Student: How does an antibody grip a site where exposed hydrophobic and aromatic side chains lie among lysines and polar loops? That is the problem posed by our target, the ThiamineS protein from Flexistipes.

The target sequence is: MITVKAYAGLSDYLTNKTGKYTTVFDNKNRHVIVSDILEYYKIPKKEAAIILINGKSCELDSEVADGDTLTLFSPVGGG

The starting antibody Fv is: VH: QVQLQQSGPELVRPGVSVKISCKGSGYTFTDYGMHWVKQSHAESLEWIGVIDPKDGETNYNQKFKDKATMTVDISSSTAYLELARLTSEDSAIYYCARLDLKTYVLDYWGQGTLVTVSS VL: DIVMTQTPKFLLVSAGDKVTITCKASQSIDGPITWYQQKPGQSPKLLIYYEDNRYTGVPDRFTGSGYGTDFTFTISTVQAEDLAVYFCQQIFSPPSTFGGGTKVEIK

Predicted structure:
Amino acid sequence: MITVKAYAGLSDYLTNKTGKYTTVFDNKNRHVIVSDILEYYKIPKKEAAIILINGKSCELDSEVADGDTLTLFSPVGGG
Amino acid sequence: QVQLQQSGPELVRPGVSVKISCKGSGYTFTDYGMHWVKQSHAESLEWIGVIDPKDGETNYNQKFKDKATMTVDISSSTAYLELARLTSEDSAIYYCARLDLKTYVLDYWGQGTLVTVSS
Amino acid sequence: DIVMTQTPKFLLVSAGDKVTITCKASQSIDGPITWYQQKPGQSPKLLIYYEDNRYTGVPDRFTGSGYGTDFTFTISTVQAEDLAVYFCQQIFSPPSTFGGGTKVEIK
Repeated sequence: MITVKAYAGLSDYLTNKTGKYTTVFDNKNRHVIVSDILEYYKIPKKEAAIILINGKSCELDSEVADGDTLTLFSPVGGG
Repeated sequence: QVQLQQSGPELVRPGVSVKISCKGSGYTFTDYGMHWVKQSHAESLEWIGVIDPKDGETNYNQKFKDKATMTVDISSSTAYLELARLTSEDSAIYYCARLDLKTYVLDYWGQGTLVTVSS
Repeated sequence: DIVMTQTPKFLLVSAGDKVTITCKASQSIDGPITWYQQKPGQSPKLLIYYEDNRYTGVPDRFTGSGYGTDFTFTISTVQAEDLAVYFCQQIFSPPSTFGGGTKVEIK
């Protein structure tokens, strides 16, 4: 299981069964990369300005492992 | 070894201006935003604004827009904060802090510059 | 402006005690919350970012949590070197704002 956490307008793409910024993605013991998860939630790649795995910046082709947290944020306004 | 080295303490009279410097080293200066923060006393931090060193674009806290001017000099990897028409309310420690654009956090802070406005 | 109300303002504790600090936002935060430590005579240092991520080199005794308007910072077993002022910050909605700080002293 992978935890997916999204902020600001990106949270609207998640199926929030808990009603929060966070959901769980079942990777089904498969090899998955960041772009696979964005595709599943239909998040346009250009809208995810900040992408972190366990608090560390990563690339769209970075592997996401079981137990990881993927964080997505698109800052709006001054930074 | 990322460093933000700020200029030394300033003791000034009311009504004058002061310009504080913040020199970044150990990183690519134009890849990071530069924030400025005022600390009036131990438990009072206020965000002044941010400057993007690539194009000099600024975003100011409205409270400071008539007080503070942020600029950069890319060739010297130095950010500047100018404070105008100083009063005793401007006496504070002023920090620069860099924004990591990949994580969106203020990961390194300068040592602070004490500005004292004496009557 | 989003007001970050930080409590308590002051703690006097013994070494080994648990310290809990709360920041409450004046409206829901849909963006990262950051915690800083400022030791006497020093600049702020990043401890926790995105509510619960420890910055490089930050000991395990420092943790963070929270969602929406209520955010918590904890020192599980306080040590003498943890004497400092602690601040939260929101950078979601300009102007960025800080909590009023919590001074932690060790008796």

Tutor: In general, it has to cover the greasy surface while leaving polar groups with partners or water. Every structure and binding effect we discuss is a computed estimate that only experiments could confirm. Binder residues carry HC or LC for heavy or light chain, and unlabelled residues are the target's. Numbering is sequential along each chain, with no antibody scheme.

Student: The first candidate is HC p.Asn59Gln with LC p.Ile29Asp/p.Tyr50Gln/p.Asn53Ser. HC Asn59 rests on Gly78, LC Tyr50 covers Tyr7, Leu52, Thr71 and Phe73, and the other two only graze the target. What happens to binding?

Tutor: It is predicted to deteriorate. LC Gln50 keeps Tyr7 and hydrogen-bonds to Thr71 but gives up Leu52 and Phe73, while HC Gln59 loses Gly78 and CDR-H3 sheds some packing. The missing ring is a likely cause, though not an isolated one. The starting design remains the current lead.

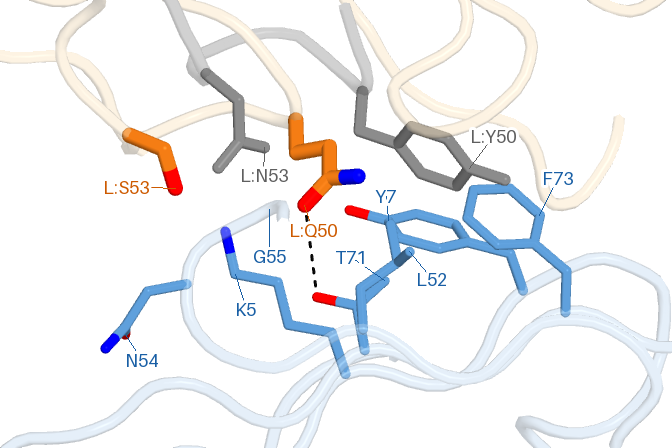
LC p.Tyr50Gln/p.Asn53Ser near Lys5, Tyr7, Leu52 and Phe73, with old side chains gray, new ones orange and target residues blue. Each close-up shows one of several predicted models, with close polar atoms joined by dashes; some don't hold up in repeat predictions, and the text doesn't count them.

Student: HC Leu99 lies against Gly79, and HC Lys102 against Ser57. Would HC p.Leu99Gln/p.Lys102Tyr outcompete the current lead?

Tutor: No, it is predicted to lose heavily. No reliable binding arrangement emerges, so there are no new contacts to read. A polar amide replacing leucine and a rigid ring replacing flexible lysine might each disturb CDR-H3.

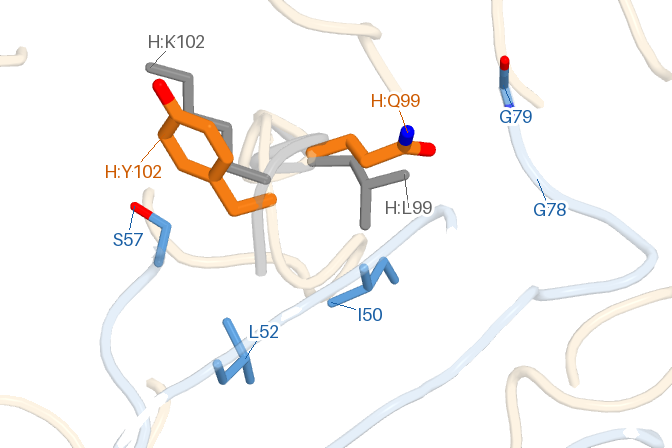
HC p.Leu99Gln/p.Lys102Tyr with Ile50, Leu52, Ser57 and Gly79.

Student: Consider HC p.Leu101Ser with LC p.Asp30Gly/p.Tyr50Ser/p.Phe92Tyr. Besides the LC Tyr50 ring, this replaces LC Asp30, which touches Tyr7 and hydrogen-bonds to Ala8, and two residues with glancing contacts. Improvement or regression?

Tutor: A large predicted regression, with no dependable placement on the target. Serine cannot cover what tyrosine does, and glycine may loosen CDR-L1, but their effects cannot be separated.

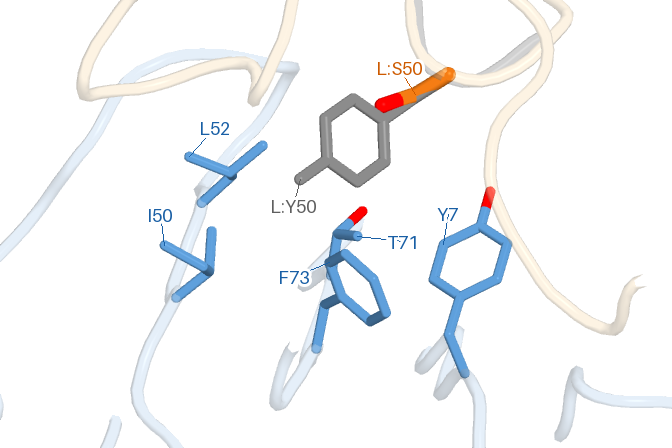
LC p.Tyr50Ser, overlaid on the earlier pose, with Tyr7, Leu52, Thr71 and Phe73.

Student: Next to LC Asp30 and its bonds to Ala8, LC Gly31 just brushes Tyr7. What happens to binding with LC p.Asp30Leu/p.Gly31Leu?

Tutor: It is expected to weaken. LC Leu30 keeps the backbone hydrogen bond with Ala8 and leans on Tyr21, but LC Leu31 finds little to hold. Phe73 gains LC Phe92 as a partner and loses HC Tyr104. I infer that the added bulk shifts the fit without burying much.

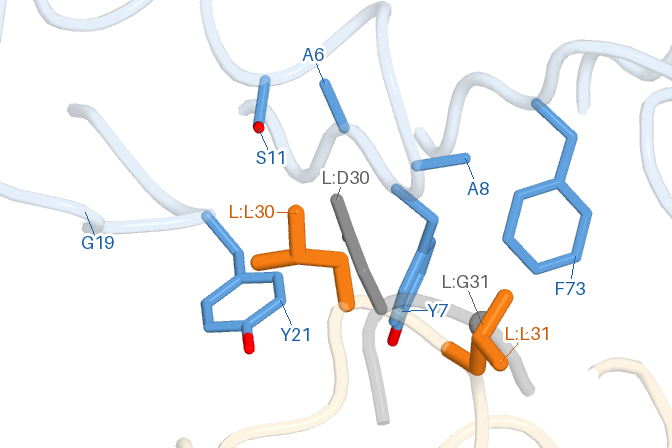
LC p.Asp30Leu/p.Gly31Leu beside Tyr7, Ala8, Tyr21 and Phe73.

Student: HC Tyr104 sits against Ile50, Phe73 and Pro75 and hydrogen-bonds to the Gly78 backbone. LC Tyr50 shares Phe73 with it. Would HC p.Tyr104Gln with LC p.Tyr50Gly beat the current lead?

Tutor: No, it is predicted to fall far behind, and its position is unresolved. Removing both rings probably strips away much of the cover over the target's hydrophobic strands.

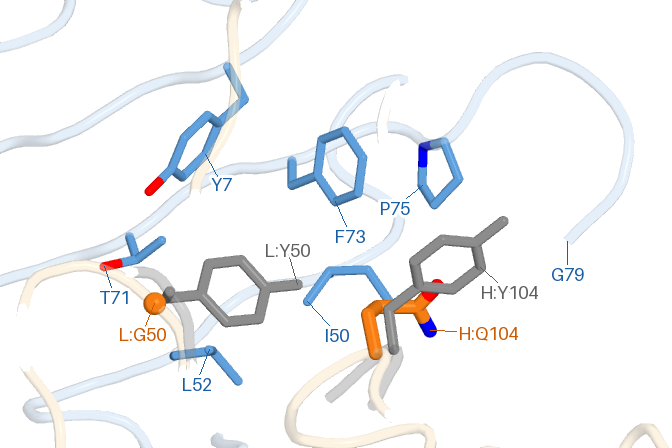
HC p.Tyr104Gln and LC p.Tyr50Gly, overlaid on the earlier pose, with Tyr7, Ile50, Phe73 and Pro75.

Student: HC Thr103 contacts Leu52, and LC Asn53 skims Asn54 and Gly55. Is HC p.Thr103Asn with LC p.Asn53Glu an improvement or a regression?

Tutor: A severe regression in computed binding, without a credible complex. Asparagine lacks the threonine methyl group that suits a leucine neighbour, although the new negative charge could matter as much.

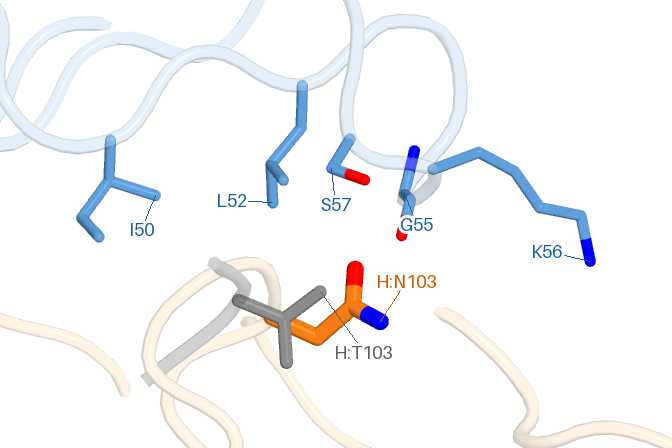
HC p.Thr103Asn, overlaid on the earlier pose, near Ile50, Leu52 and Ser57.

Student: What happens with HC p.Thr103Ser and LC p.Asn53Glu, at those same spots by Leu52 and Gly55?

Tutor: Predicted binding again drops sharply, and the geometry stays uncertain. Serine retains the hydroxyl, so that group is not enough here. Either the lost methyl or the shared glutamate could be responsible.

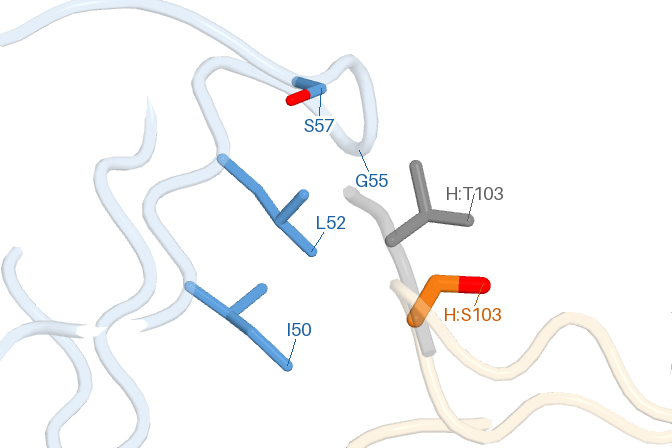
HC p.Thr103Ser with Ile50, Leu52, Gly55 and Ser57.

Student: LC Pro32 and LC Tyr50 both press against Phe73. Would LC p.Pro32Arg/p.Tyr50Met outcompete the current lead?

Tutor: No, it is expected to lose by a wide margin, with no settled orientation. Arginine would bring a long, charged chain to a nonpolar spot, and methionine, though hydrophobic, may be a poor stand-in for a flat ring.

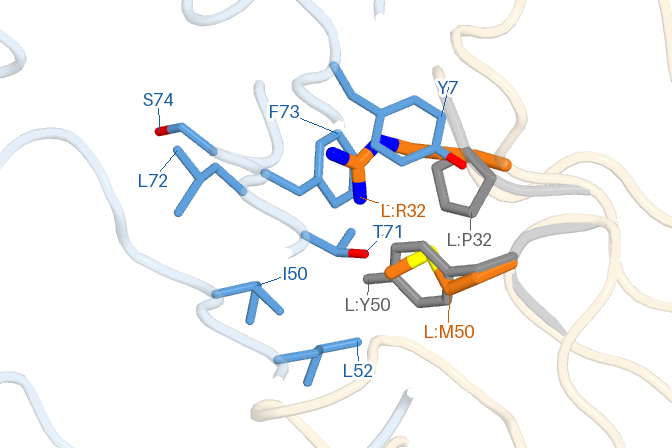
LC p.Pro32Arg/p.Tyr50Met, overlaid on the earlier pose, with Tyr7, Leu52 and Phe73.

Student: LC Glu51 forms a salt bridge with Lys5 and a hydrogen bond to Tyr7, while HC Tyr104 covers the Ile50 patch. Is HC p.Tyr104Gly with LC p.Glu51Tyr a step forward or back?

Tutor: A long step back in the prediction, which cannot place the binder reliably. Glycine presumably leaves a gap, and tyrosine cannot replace the charge facing Lys5.

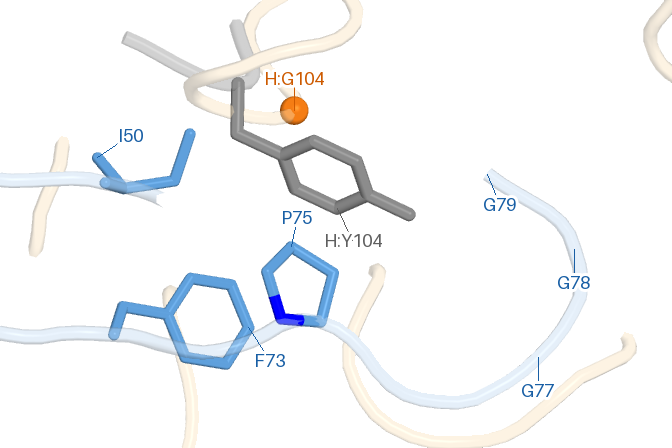
HC p.Tyr104Gly, overlaid on the earlier pose, with Ile50, Phe73 and Pro75.

Student: What happens with HC p.Leu99Asn/p.Thr103Ser, where the old residues touch Gly79 and Leu52 respectively?

Tutor: Modelled binding deteriorates greatly, leaving no trustworthy contacts. Both substitutions remove nonpolar surface from CDR-H3, which may need it for packing or for its own shape.

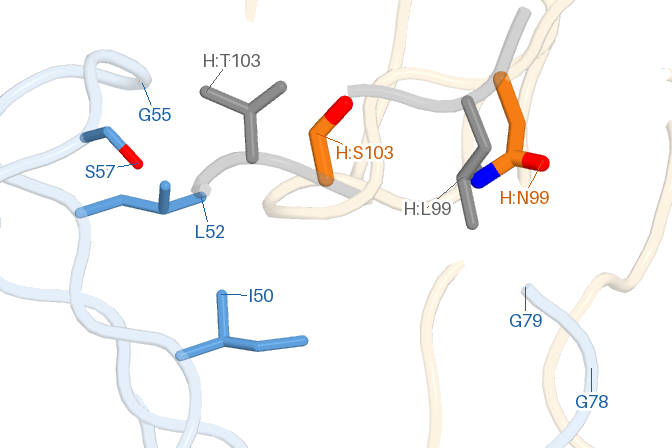
HC p.Leu99Asn/p.Thr103Ser near Ile50, Leu52 and Gly79.

Student: Neither HC Asp52 nor HC Val105 has a lasting contact with the target. Would HC p.Asp52Asn/p.Val105Ile outcompete the current lead?

Tutor: Yes, it is predicted to, and both substitutions carry forward into the new current lead. The contacts do not explain why: neither new residue engages the target, and LC Asp30 even loses its Tyr7 packing and its side-chain hydrogen bond to Ala8. Removing a charge or filling space within the antibody might help indirectly.

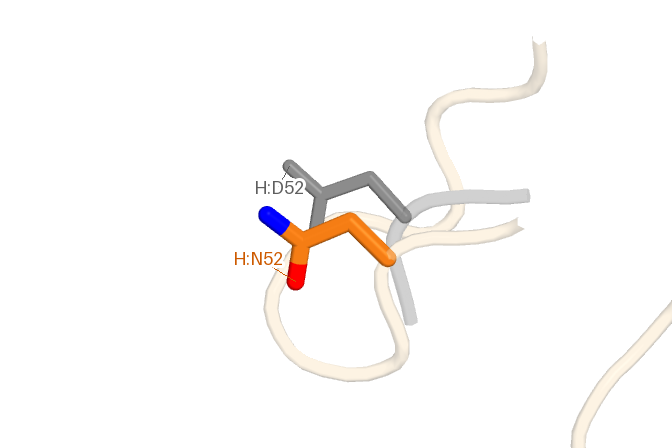
HC p.Asp52Asn, with no target residue close enough to draw.

Student: LC Phe92 now rests on Ala8. Take HC p.Thr103Ser with LC p.Pro32Ile/p.Asn53Glu/p.Phe92Ser, which also alters neighbours of Leu52, Phe73 and Gly55. Improvement or regression?

Tutor: A major predicted regression, with no convincing way to dock. The serines offer less packing surface, and losing proline may relax CDR-L1, but no single substitution can be blamed.

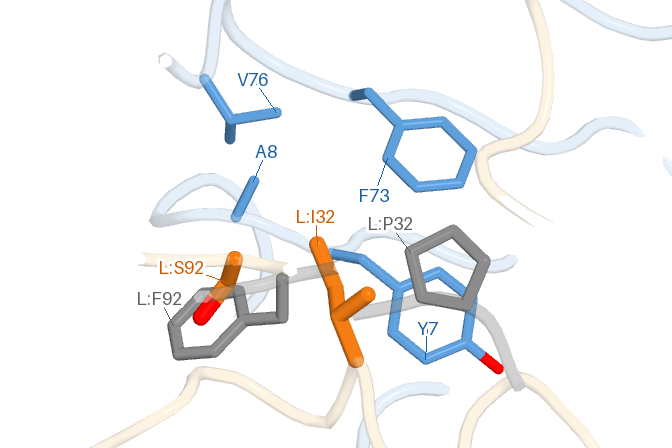
LC p.Pro32Ile/p.Phe92Ser with Tyr7, Ala8, Phe73 and Val76.

Student: What happens with LC p.Pro32Ile/p.Glu51Asp, changing the proline on Phe73 and the glutamate that reaches Lys5 and Tyr7?

Tutor: Binding is expected to become much weaker, and the complex is poorly defined. Aspartate keeps the charge but is a carbon shorter, so it may not reach. Isoleucine stays hydrophobic but lacks proline's backbone constraint. Shape may matter as much as chemical class.

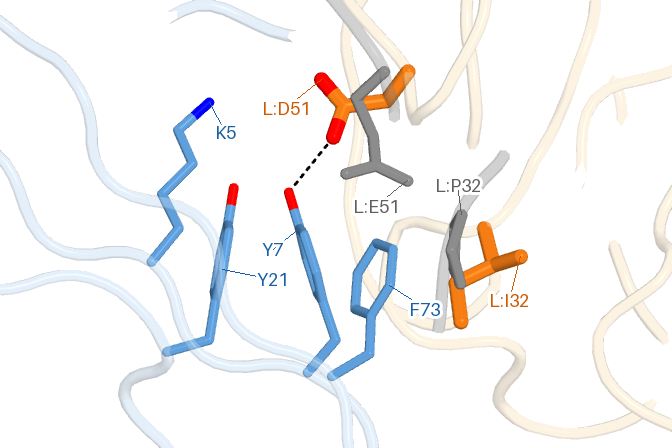
LC p.Pro32Ile/p.Glu51Asp beside Lys5, Tyr7, Tyr21 and Phe73.

Student: HC Thr103 still meets Leu52, and LC Ile29 lightly touches Lys20 and Tyr21. Would HC p.Thr103Asp with LC p.Ile29Met beat the current lead?

Tutor: No, it is predicted to lose badly, with no clear pose. Burying a carboxylate against leucine is a plausible cost, though the methionine's share is unknown.

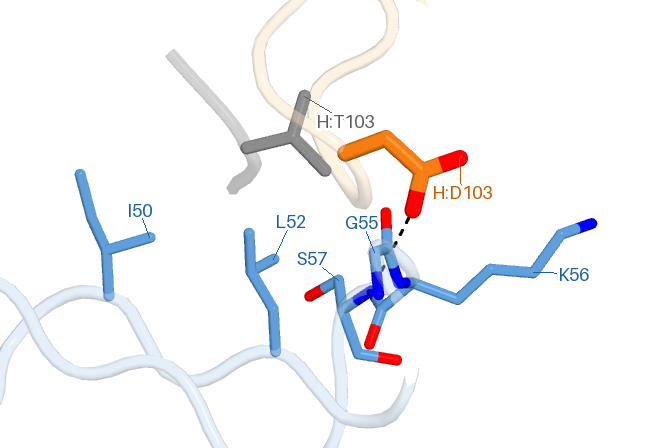
HC p.Thr103Asp near Ile50, Leu52, Lys56 and Ser57.

Student: Now take HC p.Lys102Leu with LC p.Tyr49Met/p.Tyr50Asp/p.Glu51Pro. HC Lys102 only grazes the target here. Framework LC Tyr49 hydrogen-bonds to the Gly55 backbone, and the next two residues hold Lys5 and Tyr7. Improvement or regression?

Tutor: A steep computed regression, with no interface to trust. This removes two rings and a salt bridge from one short stretch, and proline may distort it further.

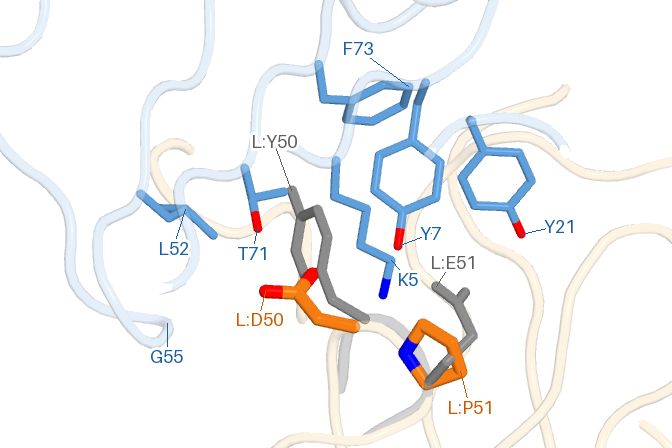
LC p.Tyr50Asp/p.Glu51Pro, overlaid on the earlier pose, with Lys5, Tyr7, Leu52 and Phe73.

Student: What happens with HC p.Tyr32His/p.Lys102Tyr and LC p.Pro32Ile/p.Asn53Glu? Of the old residues, only LC Pro32 makes firm contact, with Phe73.

Tutor: Predicted binding falls a long way, and the binder's placement is doubtful. All but the histidine appear in earlier losing combinations, never alone, so the cause remains open.

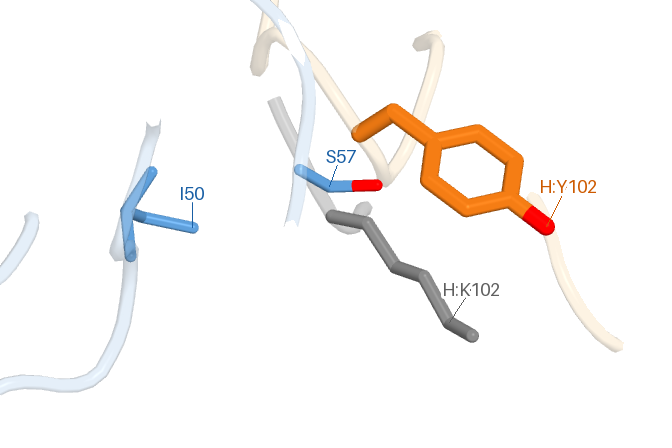
HC p.Lys102Tyr, overlaid on the earlier pose, with Ile50 and Ser57.

Student: In CDR-L3, LC Phe92 touches Ala8, while LC Pro94, LC Pro95 and LC Ser96 make no consistent contact. Would LC p.Phe92Tyr/p.Pro94Ser/p.Pro95Thr/p.Ser96Val outcompete the current lead?

Tutor: Yes, by a large predicted margin, so it becomes the current lead. The new residues hardly meet the target: LC Ser94 brushes Pro75, and LC Tyr92 leaves Ala8. Elsewhere, Lys20 gains packing from LC Ile29 and a salt bridge from LC Glu51, while LC Tyr67 loses Tyr21. Perhaps the altered loop lets the light chain settle differently, but the credit belongs to the whole set.

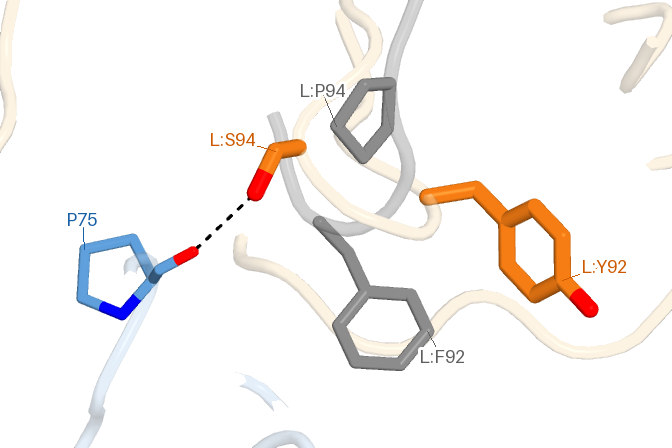
LC p.Phe92Tyr/p.Pro94Ser with Pro75, the old binder overlaid on the new pose.

Student: LC Ile29 now lies on Lys20, LC Pro32 on Tyr7 and Phe73, and LC Glu51 pairs with Lys5 and Lys20. HC Asp100 has no stable target partner. Is HC p.Asp100Leu with LC p.Ile29Asp/p.Pro32Ile/p.Glu51Asp an improvement or a regression?

Tutor: A large predicted regression, without a reliable structure, so the current lead stands. More acid near the lysines is apparently not enough, perhaps because reach and packing suffer at the same time.

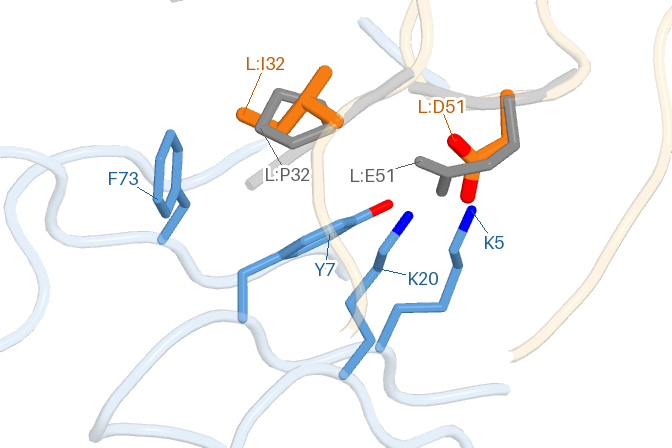
LC p.Pro32Ile/p.Glu51Asp, overlaid on the earlier pose, with Lys5, Tyr7, Lys20 and Phe73.

Student: Which design comes out best overall?

Tutor: The one carrying HC p.Asp52Asn/p.Val105Ile and LC p.Phe92Tyr/p.Pro94Ser/p.Pro95Thr/p.Ser96Val. It is predicted to bind far better than the start, and its interface is modelled with confidence.

Its sequence is: VH: QVQLQQSGPELVRPGVSVKISCKGSGYTFTDYGMHWVKQSHAESLEWIGVINPKDGETNYNQKFKDKATMTVDISSSTAYLELARLTSEDSAIYYCARLDLKTYILDYWGQGTLVTVSS VL: DIVMTQTPKFLLVSAGDKVTITCKASQSIDGPITWYQQKPGQSPKLLIYYEDNRYTGVPDRFTGSGYGTDFTFTISTVQAEDLAVYFCQQIYSSTVTFGGGTKVEIK

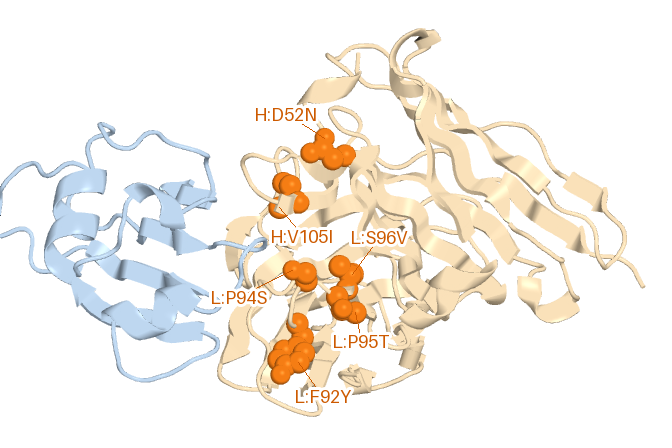
The whole final complex, with the target pale blue, the binder pale orange and side chains that differ from the start as orange spheres.

Student: So what does this target want from a binder?

Tutor: The predictions favor aromatic cover over its strands: LC Tyr50 on Tyr7, Leu52, Thr71 and Phe73, and HC Tyr104 on Ile50, Phe73 and nearby Pro75. Compact side chains fill in beside them, with HC Thr103 on Leu52 and LC Pro32 on Tyr7 and Phe73.

Around that core, they favor an acid with the reach of LC Glu51, which serves Lys5, Lys20 and Tyr7. LC Ile29 adds nonpolar packing on Lys20, LC Tyr49 hydrogen-bonds to Gly55, and the backbones of LC Asp30 and LC Gly31 bond to Ala8 and Lys20 respectively.

They disfavor combinations that remove the central rings, put charge against the hydrophobic patch, shorten the glutamate, crowd CDR-L1, or replace HC Thr103 or LC Pro32. Every candidate changes several residues, so these preferences are inferences. On balance, the predictions favor keeping the contact core intact and varying supporting positions, especially in CDR-L3.